Nanobody replacements against a C_GCAxxG_C_C family protein

The target was a C_GCAxxG_C_C family protein from Bacillota: MSHIEKAKELRAIVTPHYNCAQAVVIPFAQEAGLTDEQAYNIARNFGAGMKMGSVCGGITGGLMVLGLFGVDDPATIKAYYKHFTDHHDGLLNCKDLLAVSAKKGEVKKTHCDGMVYEAIMAVETILKEKGKIA

The starting nanobody, numbered sequentially along its chain, was: QVQLQESGGGLVQPGGSLRLSCAASGFLVSDYEMYWVRQAPEKGLEWVSVINSKLGTTYYADSVKGRFTVSRDNAKNTLYLQMNSLKPEDAAQYYCAKDDEDNPFDFELVRGQGTQVTVSS

Backbone model:
């Protein structure tokens, strides 16, 4: 099962709830040496921009995955963030991204799921380039 | 007081149709994203569909796309789910729901008691 397919499976579930950060981290958990329960708990408070509308949970979930694979060099982290700012009008915060999405009349779930998938793909690209995954 | 009451469930054969209704009180369905969710035996609660308050843009789970249609009647303050080409895997308790207005940065739903859909040959 691909990382994206696993994330889709998690995001189809209402109860138990998998927030944006959890949906990014859990698909990589076993490869990174975590149980699914450990990944769930580490990312538990990062949904909805750390529960305060700050940086998108998909984006912070991706940072957690990069950290789990030992990827933390400044150039890579800058490129990671640049990917999102280039595609989202310079915005990173959950509250700002949702405000833009709401003005477009987009369903909140469609927006948030899209951020999850985008973060997974960005992380996959980085991890492959760094030789951390196949 | 926010209340949601689902109806229209029942027994239907595979390939059949049902229309679910959700009567809302204590709020206007036009002001909120409204949801249909379902719970099948031995499964957790899962997403079925969403309708956006502003433009009426919709979301459907992959398993129901092309077969189910969510709609609303703002004058009756009622949400609907038209279910066509029903399959055995659609059998579940169906709930309508709205976003919890108390915490916009957390995931919580307010839902009714549900209505049972059974699909059997």
């Amino acid at each position: 099962m691909s990382h994206i397919e696993k994330a889709k499976e998690l995001r189809a579930i209402v109860t138990p709830h998998y927030n944006c950060a959890q949906a990014v981290v859990i698909p990589f958990a076993q490869e990174a040496g975590l149980t699914d329960e450990q990944a769930y708990n580490i990312a538990r408070n990062f949904g909805a921009g750390m529960k305060m509308g700050s940086v998108c949970g998909g984006i912070t979930g991706g940072l957690m995955v990069l950290g789990l694979f030992g990827v933390d060099d400044p150039a890579t982290i800058k490129a990671y963030y640049k990917h999102f700012t280039d595609h989202h009008d310079g915005l990173l915060n959950c509250k700002d991204l949702l405000a833009v999405s709401a003005k477009k009349g987009e369903v909140k779930k469609t927006h948030c799921d899209g951020m999850v998938y985008e973060a997974i793909m960005a992380v996959e690209t980085i991890l492959k380039e760094k030789g951390k995954i196949a | 007081q926010v209340q949601l009451q689902e109806s229209g469930g029942g027994l239907v054969q595979p390939g059949g149709s049902l229309r679910l209704s959700c009567a809302a009180s204590g709020f206007l369905v036009s002001d909120y994203e409204m949801y249909w969710v379902r719970q099948a035996p031995e499964k957790g609660l899962e997403w079925v569909s969403v309708i956006n308050s502003k433009l009426g843009t919709t979301y459907y789970a992959d398993s129901v796309k092309g077969r189910f249609t969510v709609s609303r009647d703002n004058a009756k303050n009622t949400l609907y789910l038209q279910m066509n080409s029903l399959k055995p895997e659609d059998a579940a308790q169906y709930y309508c729901a709205k976003d919890d207005e108390d915490n916009p940065f957390d995931f919580e739903l307010v839902r009714g008691q549900g209505t049972q859909v059974t699909v059997s040959s």

All structures and outcomes were computational predictions, and nothing was measured in a laboratory.

The first variant changed asparagine 52 to tryptophan in CDR2 and aspartate 99 to glutamine in CDR3, and computed binding went down sharply. Asn52 had hydrogen-bonded to the backbone of target Glu106, and Asp99 had formed a salt bridge with target Lys108. The variant could not be placed reliably, perhaps because of the added bulk or the lost charge.

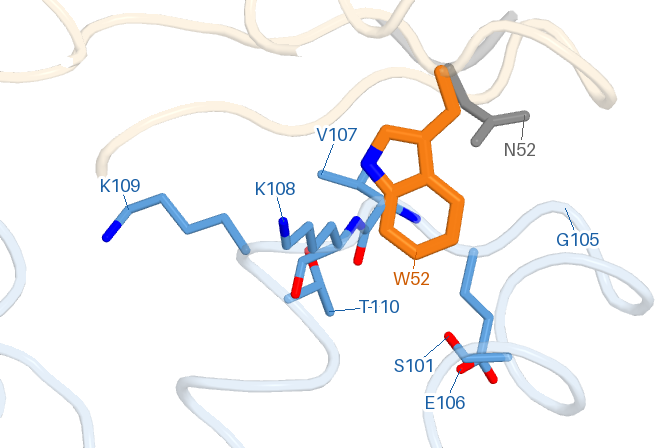
Asparagine 52 (gray) to tryptophan (orange), overlaid on the earlier pose near target Gly105, Glu106 and Val107 (blue). The close-ups each come from a single predicted structure, whose polar contacts are dashed; the text counts only contacts that most of the models share.

Changing asparagine 52 to aspartate, leucine 55 to phenylalanine, threonine 57 to proline and tyrosine 59 to histidine was predicted to be very harmful. The original CDR2 residues had lined the target from Gly105 to Lys109, and no dependable pose remained. Proline could not donate Thr57's hydrogen bond to target Gly105, although any of the replacements might have been responsible.

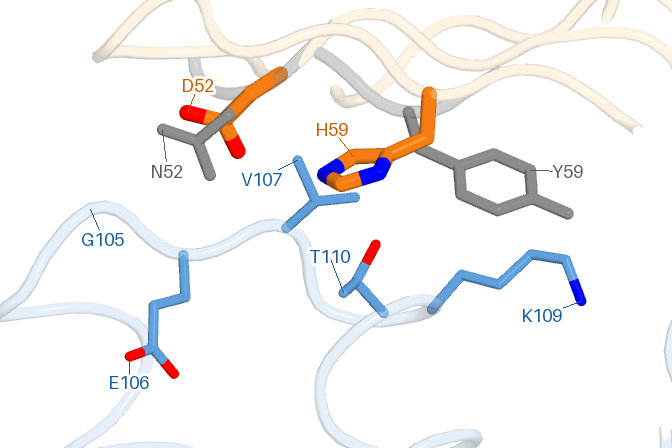
Tyrosine 59 to histidine and asparagine 52 to aspartate, with target Gly105, Glu106, Val107 and Lys109.

With serine 53 to proline alone, predicted affinity decreased. Neither residue held a contact with the target, so the contacts did not explain this CDR2 result.

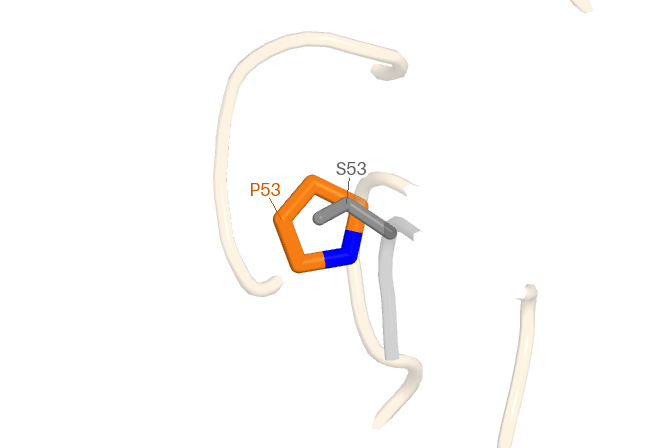
Serine 53 to proline, with no target residue close enough to draw.

Aspartate 100 to serine and phenylalanine 105 to tyrosine, both in CDR3, made computed binding go up. Position 100 stayed off the target. Tyr105 kept the ring's contacts with target Ala48, Met52 and Gly53, and exchanged target Lys51 for Cys94, Lys95 and Leu98. Nearby, binder Pro104 and Asp106 gained hydrogen bonds to target Lys108 and His17, respectively. The loop may have settled differently, though neither replacement was tested alone. This became the working design.

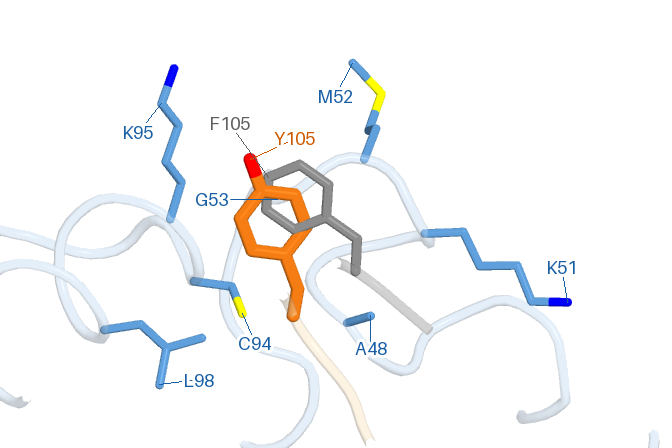
Phenylalanine 105 to tyrosine among target Ala48, Lys51, Met52, Gly53, Cys94, Lys95 and Leu98.

A variant combining glutamate 33 to aspartate, leucine 55 to isoleucine, tyrosine 59 to histidine and tyrosine 105 to arginine greatly decreased predicted affinity. Its placement was uncertain. Shortening Glu33 in CDR1 could have broken its hydrogen bond to the backbone of target Lys108, and arginine may have suited Tyr105's largely nonpolar patch poorly.

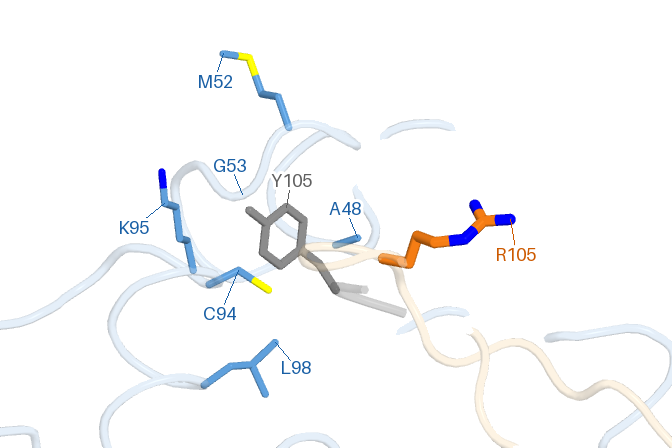
Tyrosine 105 to arginine beside target Ala48, Met52, Lys95 and Leu98.

Leucine 55 to lysine in CDR2 was predicted to be helpful. Leucine had rested against target Gly105. Lysine kept that contact, lay against target Lys104 and hydrogen-bonded to its backbone. A long side chain ending in a donor probably suited the exposed carbonyl at this helix end. The working design took on Lys55.

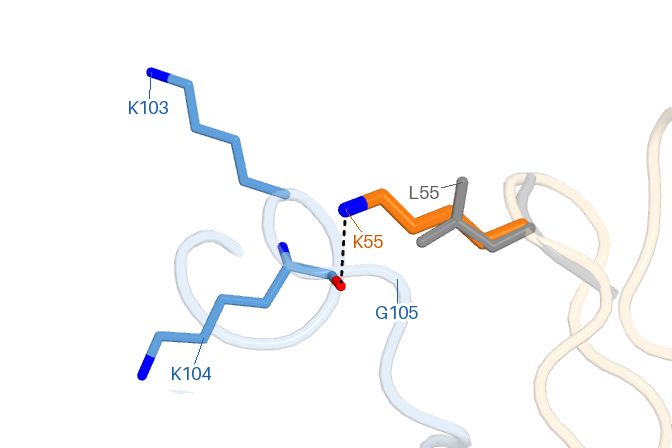
Leucine 55 to lysine beside target Lys103, Lys104 and Gly105.

Computed binding went down steeply with phenylalanine 107 to leucine in CDR3. The ring had lain against target Lys108 and Lys109, whereas leucine made no lasting contact, and binder Asp106 lost its packing against target His17. The smaller side chain apparently could not fill the same space.

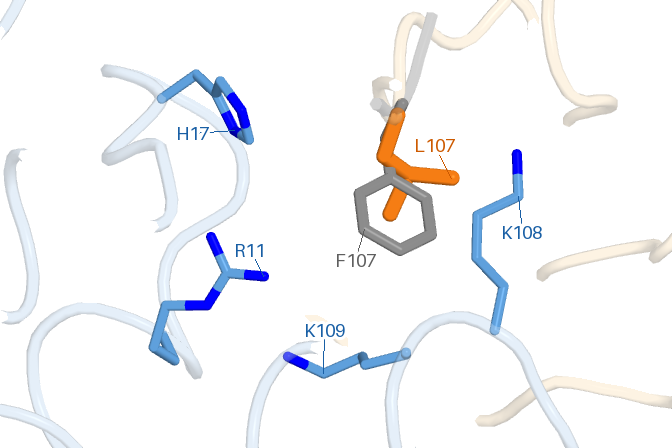
Phenylalanine 107 to leucine near target Arg11, His17, Lys108 and Lys109.

Glutamate 33 to tryptophan was predicted to be strongly harmful. Glu33 had fitted against target Val107 and Lys108 while bonding to the latter's backbone. No reliable pose emerged with tryptophan, suggesting that a bulky ring could not substitute for that polar fit.

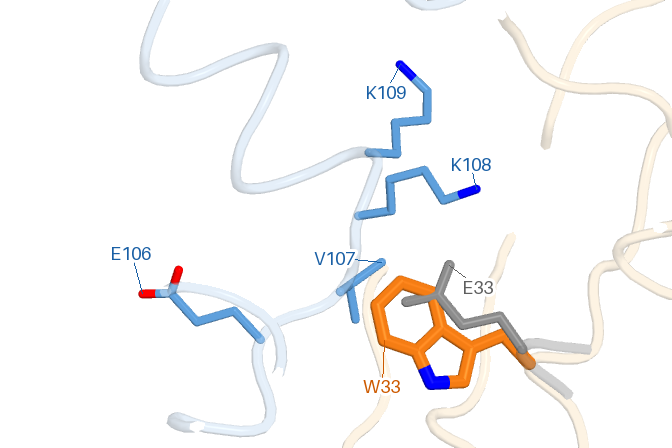
Glutamate 33 to tryptophan near target Val107 and Lys108.

Pairing aspartate 106 to serine with phenylalanine 107 to leucine decreased predicted affinity markedly. Asp106's hydrogen bonds to target His17 and Lys108 disappeared, as did Phe107's packing. Leu107 had been very harmful alone, so the serine was not necessarily at fault.

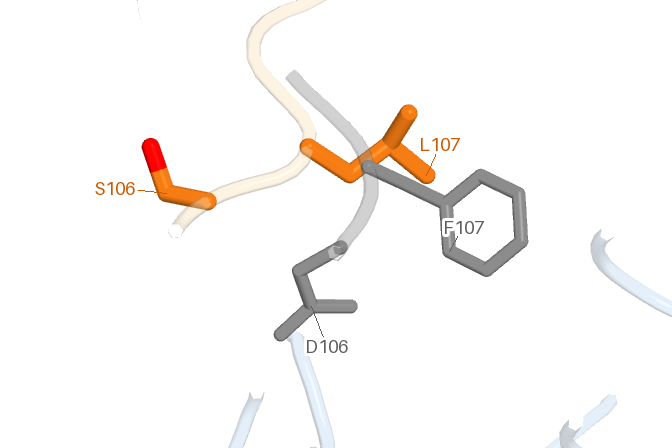
Aspartate 106 to serine and phenylalanine 107 to leucine, with the old binder overlaid on the new pose.

Aspartate 106 to methionine with phenylalanine 107 to glutamine sent computed binding far down. Both new side chains only grazed the target, and binder Tyr105 lost touch with target Leu98, consistent with a looser CDR3.

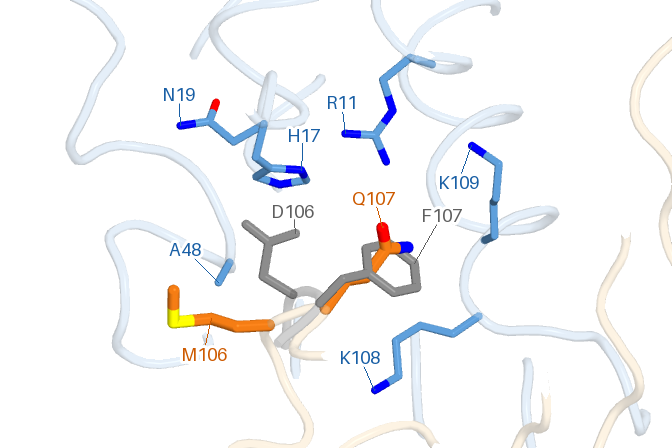
Aspartate 106 to methionine and phenylalanine 107 to glutamine near target His17, Ala48, Lys108 and Lys109.

The next variant changed lysine 55 to glutamate, threonine 57 to asparagine, tyrosine 59 to glutamine and asparagine 103 to tryptophan, and predicted affinity decreased greatly. Trp103 reached the target patch around Cys94 and Leu98. However, CDR2 lost hydrogen bonds to the backbones of target Lys104 and Glu106, and Gln59 traded packing against target Val107 and Lys109 for a bond to Thr110. Those losses may have outweighed the gains.

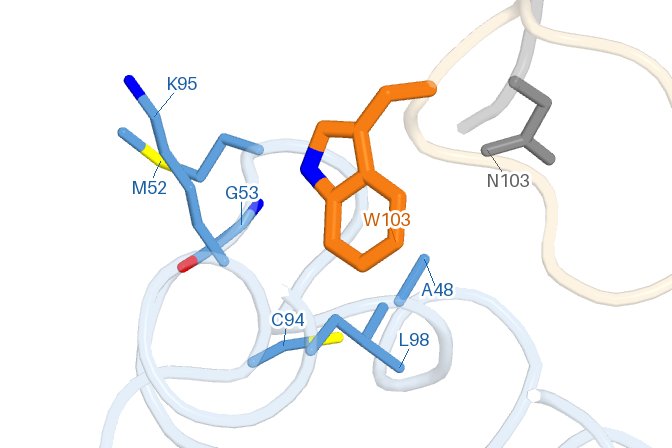
Asparagine 103 to tryptophan beside target Ala48, Gly53, Cys94, Lys95 and Leu98.

Glutamate 33 to leucine made computed binding go down heavily. The nanobody could not be positioned with confidence. Like tryptophan, leucine could not reproduce glutamate's polar tip, which pointed to the importance of the bond to target Lys108.

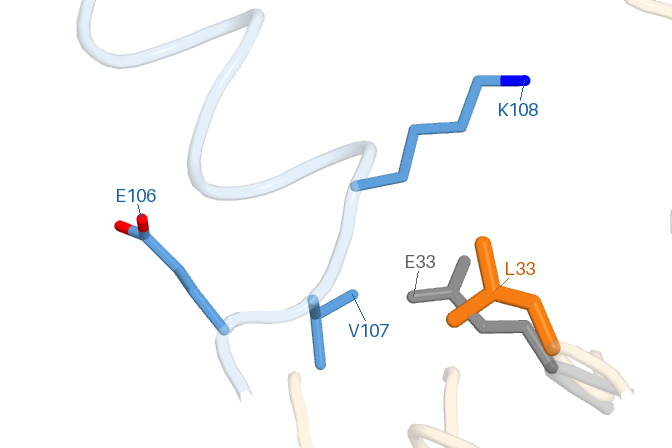
Glutamate 33 to leucine beside target Glu106, Val107 and Lys108.

Together, aspartate 106 to serine and phenylalanine 107 to glycine were predicted to be severely harmful. No trustworthy pose was found. Glycine removed the ring that had met target Lys108 and Lys109, and may also have made CDR3 too flexible.

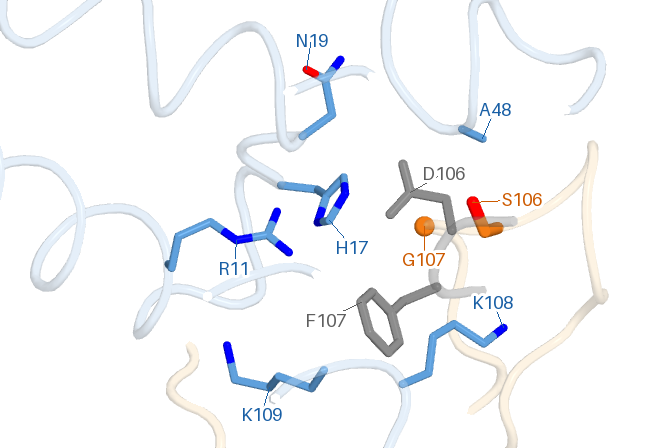
Aspartate 106 to serine and phenylalanine 107 to glycine near target His17, Lys108 and Lys109.

Changing glutamate 33 to aspartate, tyrosine 35 to glycine, tyrosine 105 to tryptophan and aspartate 106 to alanine decreased predicted affinity. The shorter Asp33 merely brushed target Val107 and Lys108, and Gly35 lost a faint contact with the latter. Trp105 kept only part of tyrosine's patch, while Ala106 retained the backbone bond to target Lys108 but lost His17. These effects could not be separated.

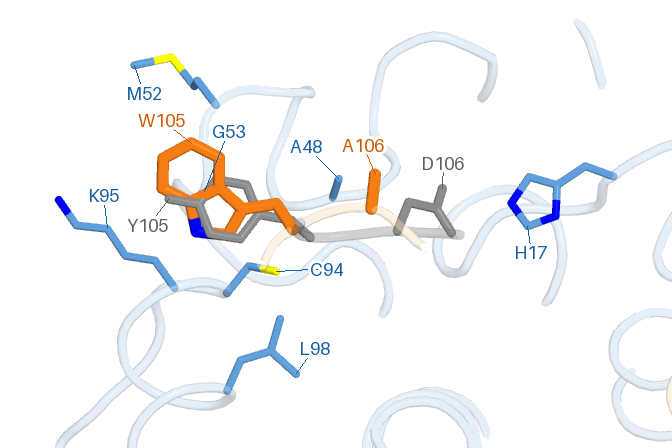
Tyrosine 105 to tryptophan and aspartate 106 to alanine, with target His17, Met52, Gly53 and Lys95.

With serine 53 to proline, glutamate 101 to aspartate, aspartate 102 to lysine and aspartate 106 to serine, computed binding went up. None of the new residues made a stable target contact, and both Asp106's bonds and Asp99's salt bridge were lost. Elsewhere, binder Lys54 gained a hydrogen bond to the backbone of target Lys103, Asn52 met target Val107, and Tyr105 met target Lys51. The benefit was probably indirect and could not be assigned to one replacement, particularly as Pro53 alone had been harmful earlier. All four entered the working design.

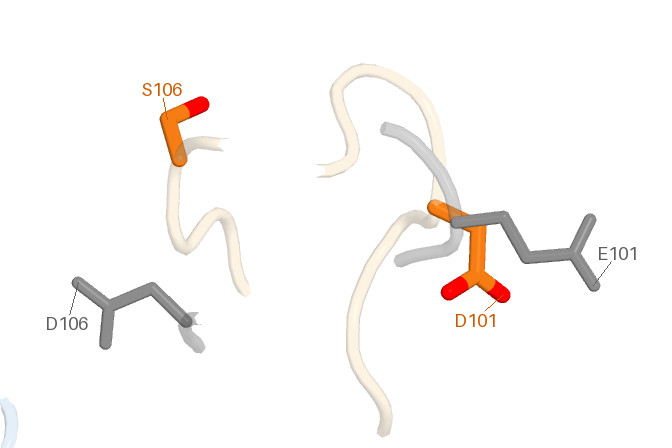
Aspartate 106 to serine and glutamate 101 to aspartate, with the old binder overlaid on the new pose.

Threonine 57 to leucine with phenylalanine 107 to leucine was predicted to be very harmful. Leu57 touched target Gly105 but lacked threonine's hydroxyl for bonding to its backbone, and binder Lys54 lost its bond to target Lys103. Phe107 had only skimmed target Val14 in this working design, and Leu107 held no contact.

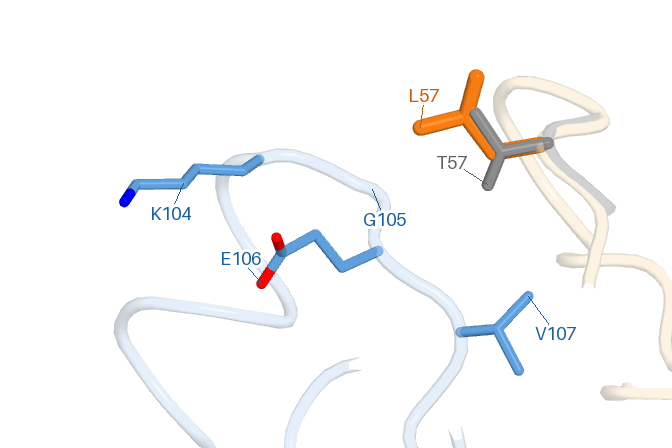
Threonine 57 to leucine near target Lys104, Gly105, Glu106 and Val107.

Threonine 57 to glutamate alone decreased predicted affinity sharply. The bonds from position 57 to target Gly105 and from Lys54 to target Lys103 both disappeared. A new bond from Asn52 to target Gly105 and the return of Asp99's salt bridge did not compensate. A carboxylate was probably a poor partner for backbone carbonyls.

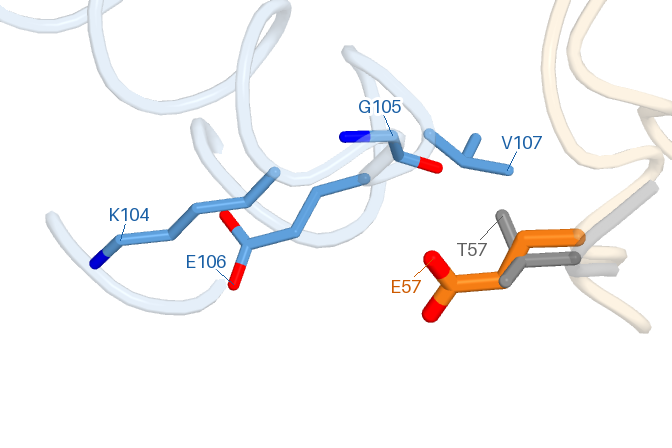
Threonine 57 to glutamate near target Lys104, Gly105, Glu106 and Val107.

The best design overall carried Pro53, Lys55, Ser100, Asp101, Lys102, Tyr105 and Ser106, with a confidently modelled interface and far higher predicted affinity than the start: QVQLQESGGGLVQPGGSLRLSCAASGFLVSDYEMYWVRQAPEKGLEWVSVINPKKGTTYYADSVKGRFTVSRDNAKNTLYLQMNSLKPEDAAQYYCAKDSDKNPYSFELVRGQGTQVTVSS

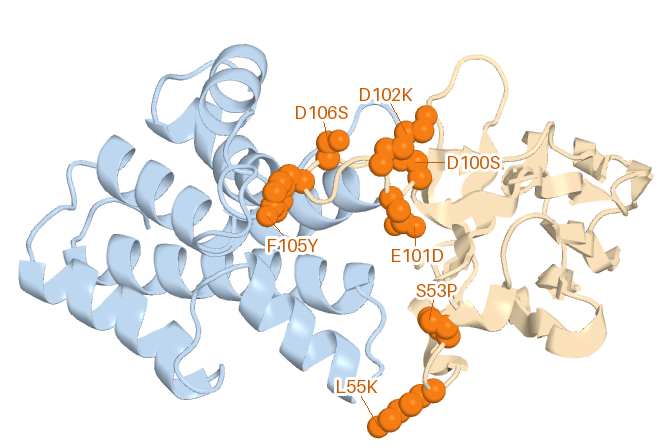
The final complex, with the target pale blue, the binder pale orange and changed side chains as orange spheres.

Overall, the predictions favored a binder that hydrogen-bonded to the target's backbone from Lys103 to Lys108. This took glutamate at binder position 33, the small polar Asn52 and Thr57, and the long donors Lys54 and Lys55, while Val50 and Tyr59 covered target Val107. Framework Leu45 and Trp47, never varied, added backbone bonds and packing around target Ala12, Val14 and Thr15. In CDR3, the predictions favored tyrosine at 105 against the target patch around Met52, and phenylalanine at 107 despite its faint final contact, whereas Asp106 could be given up. They argued against shortening Glu33 or making it hydrophobic, placing an acid at 57, or shrinking Phe107.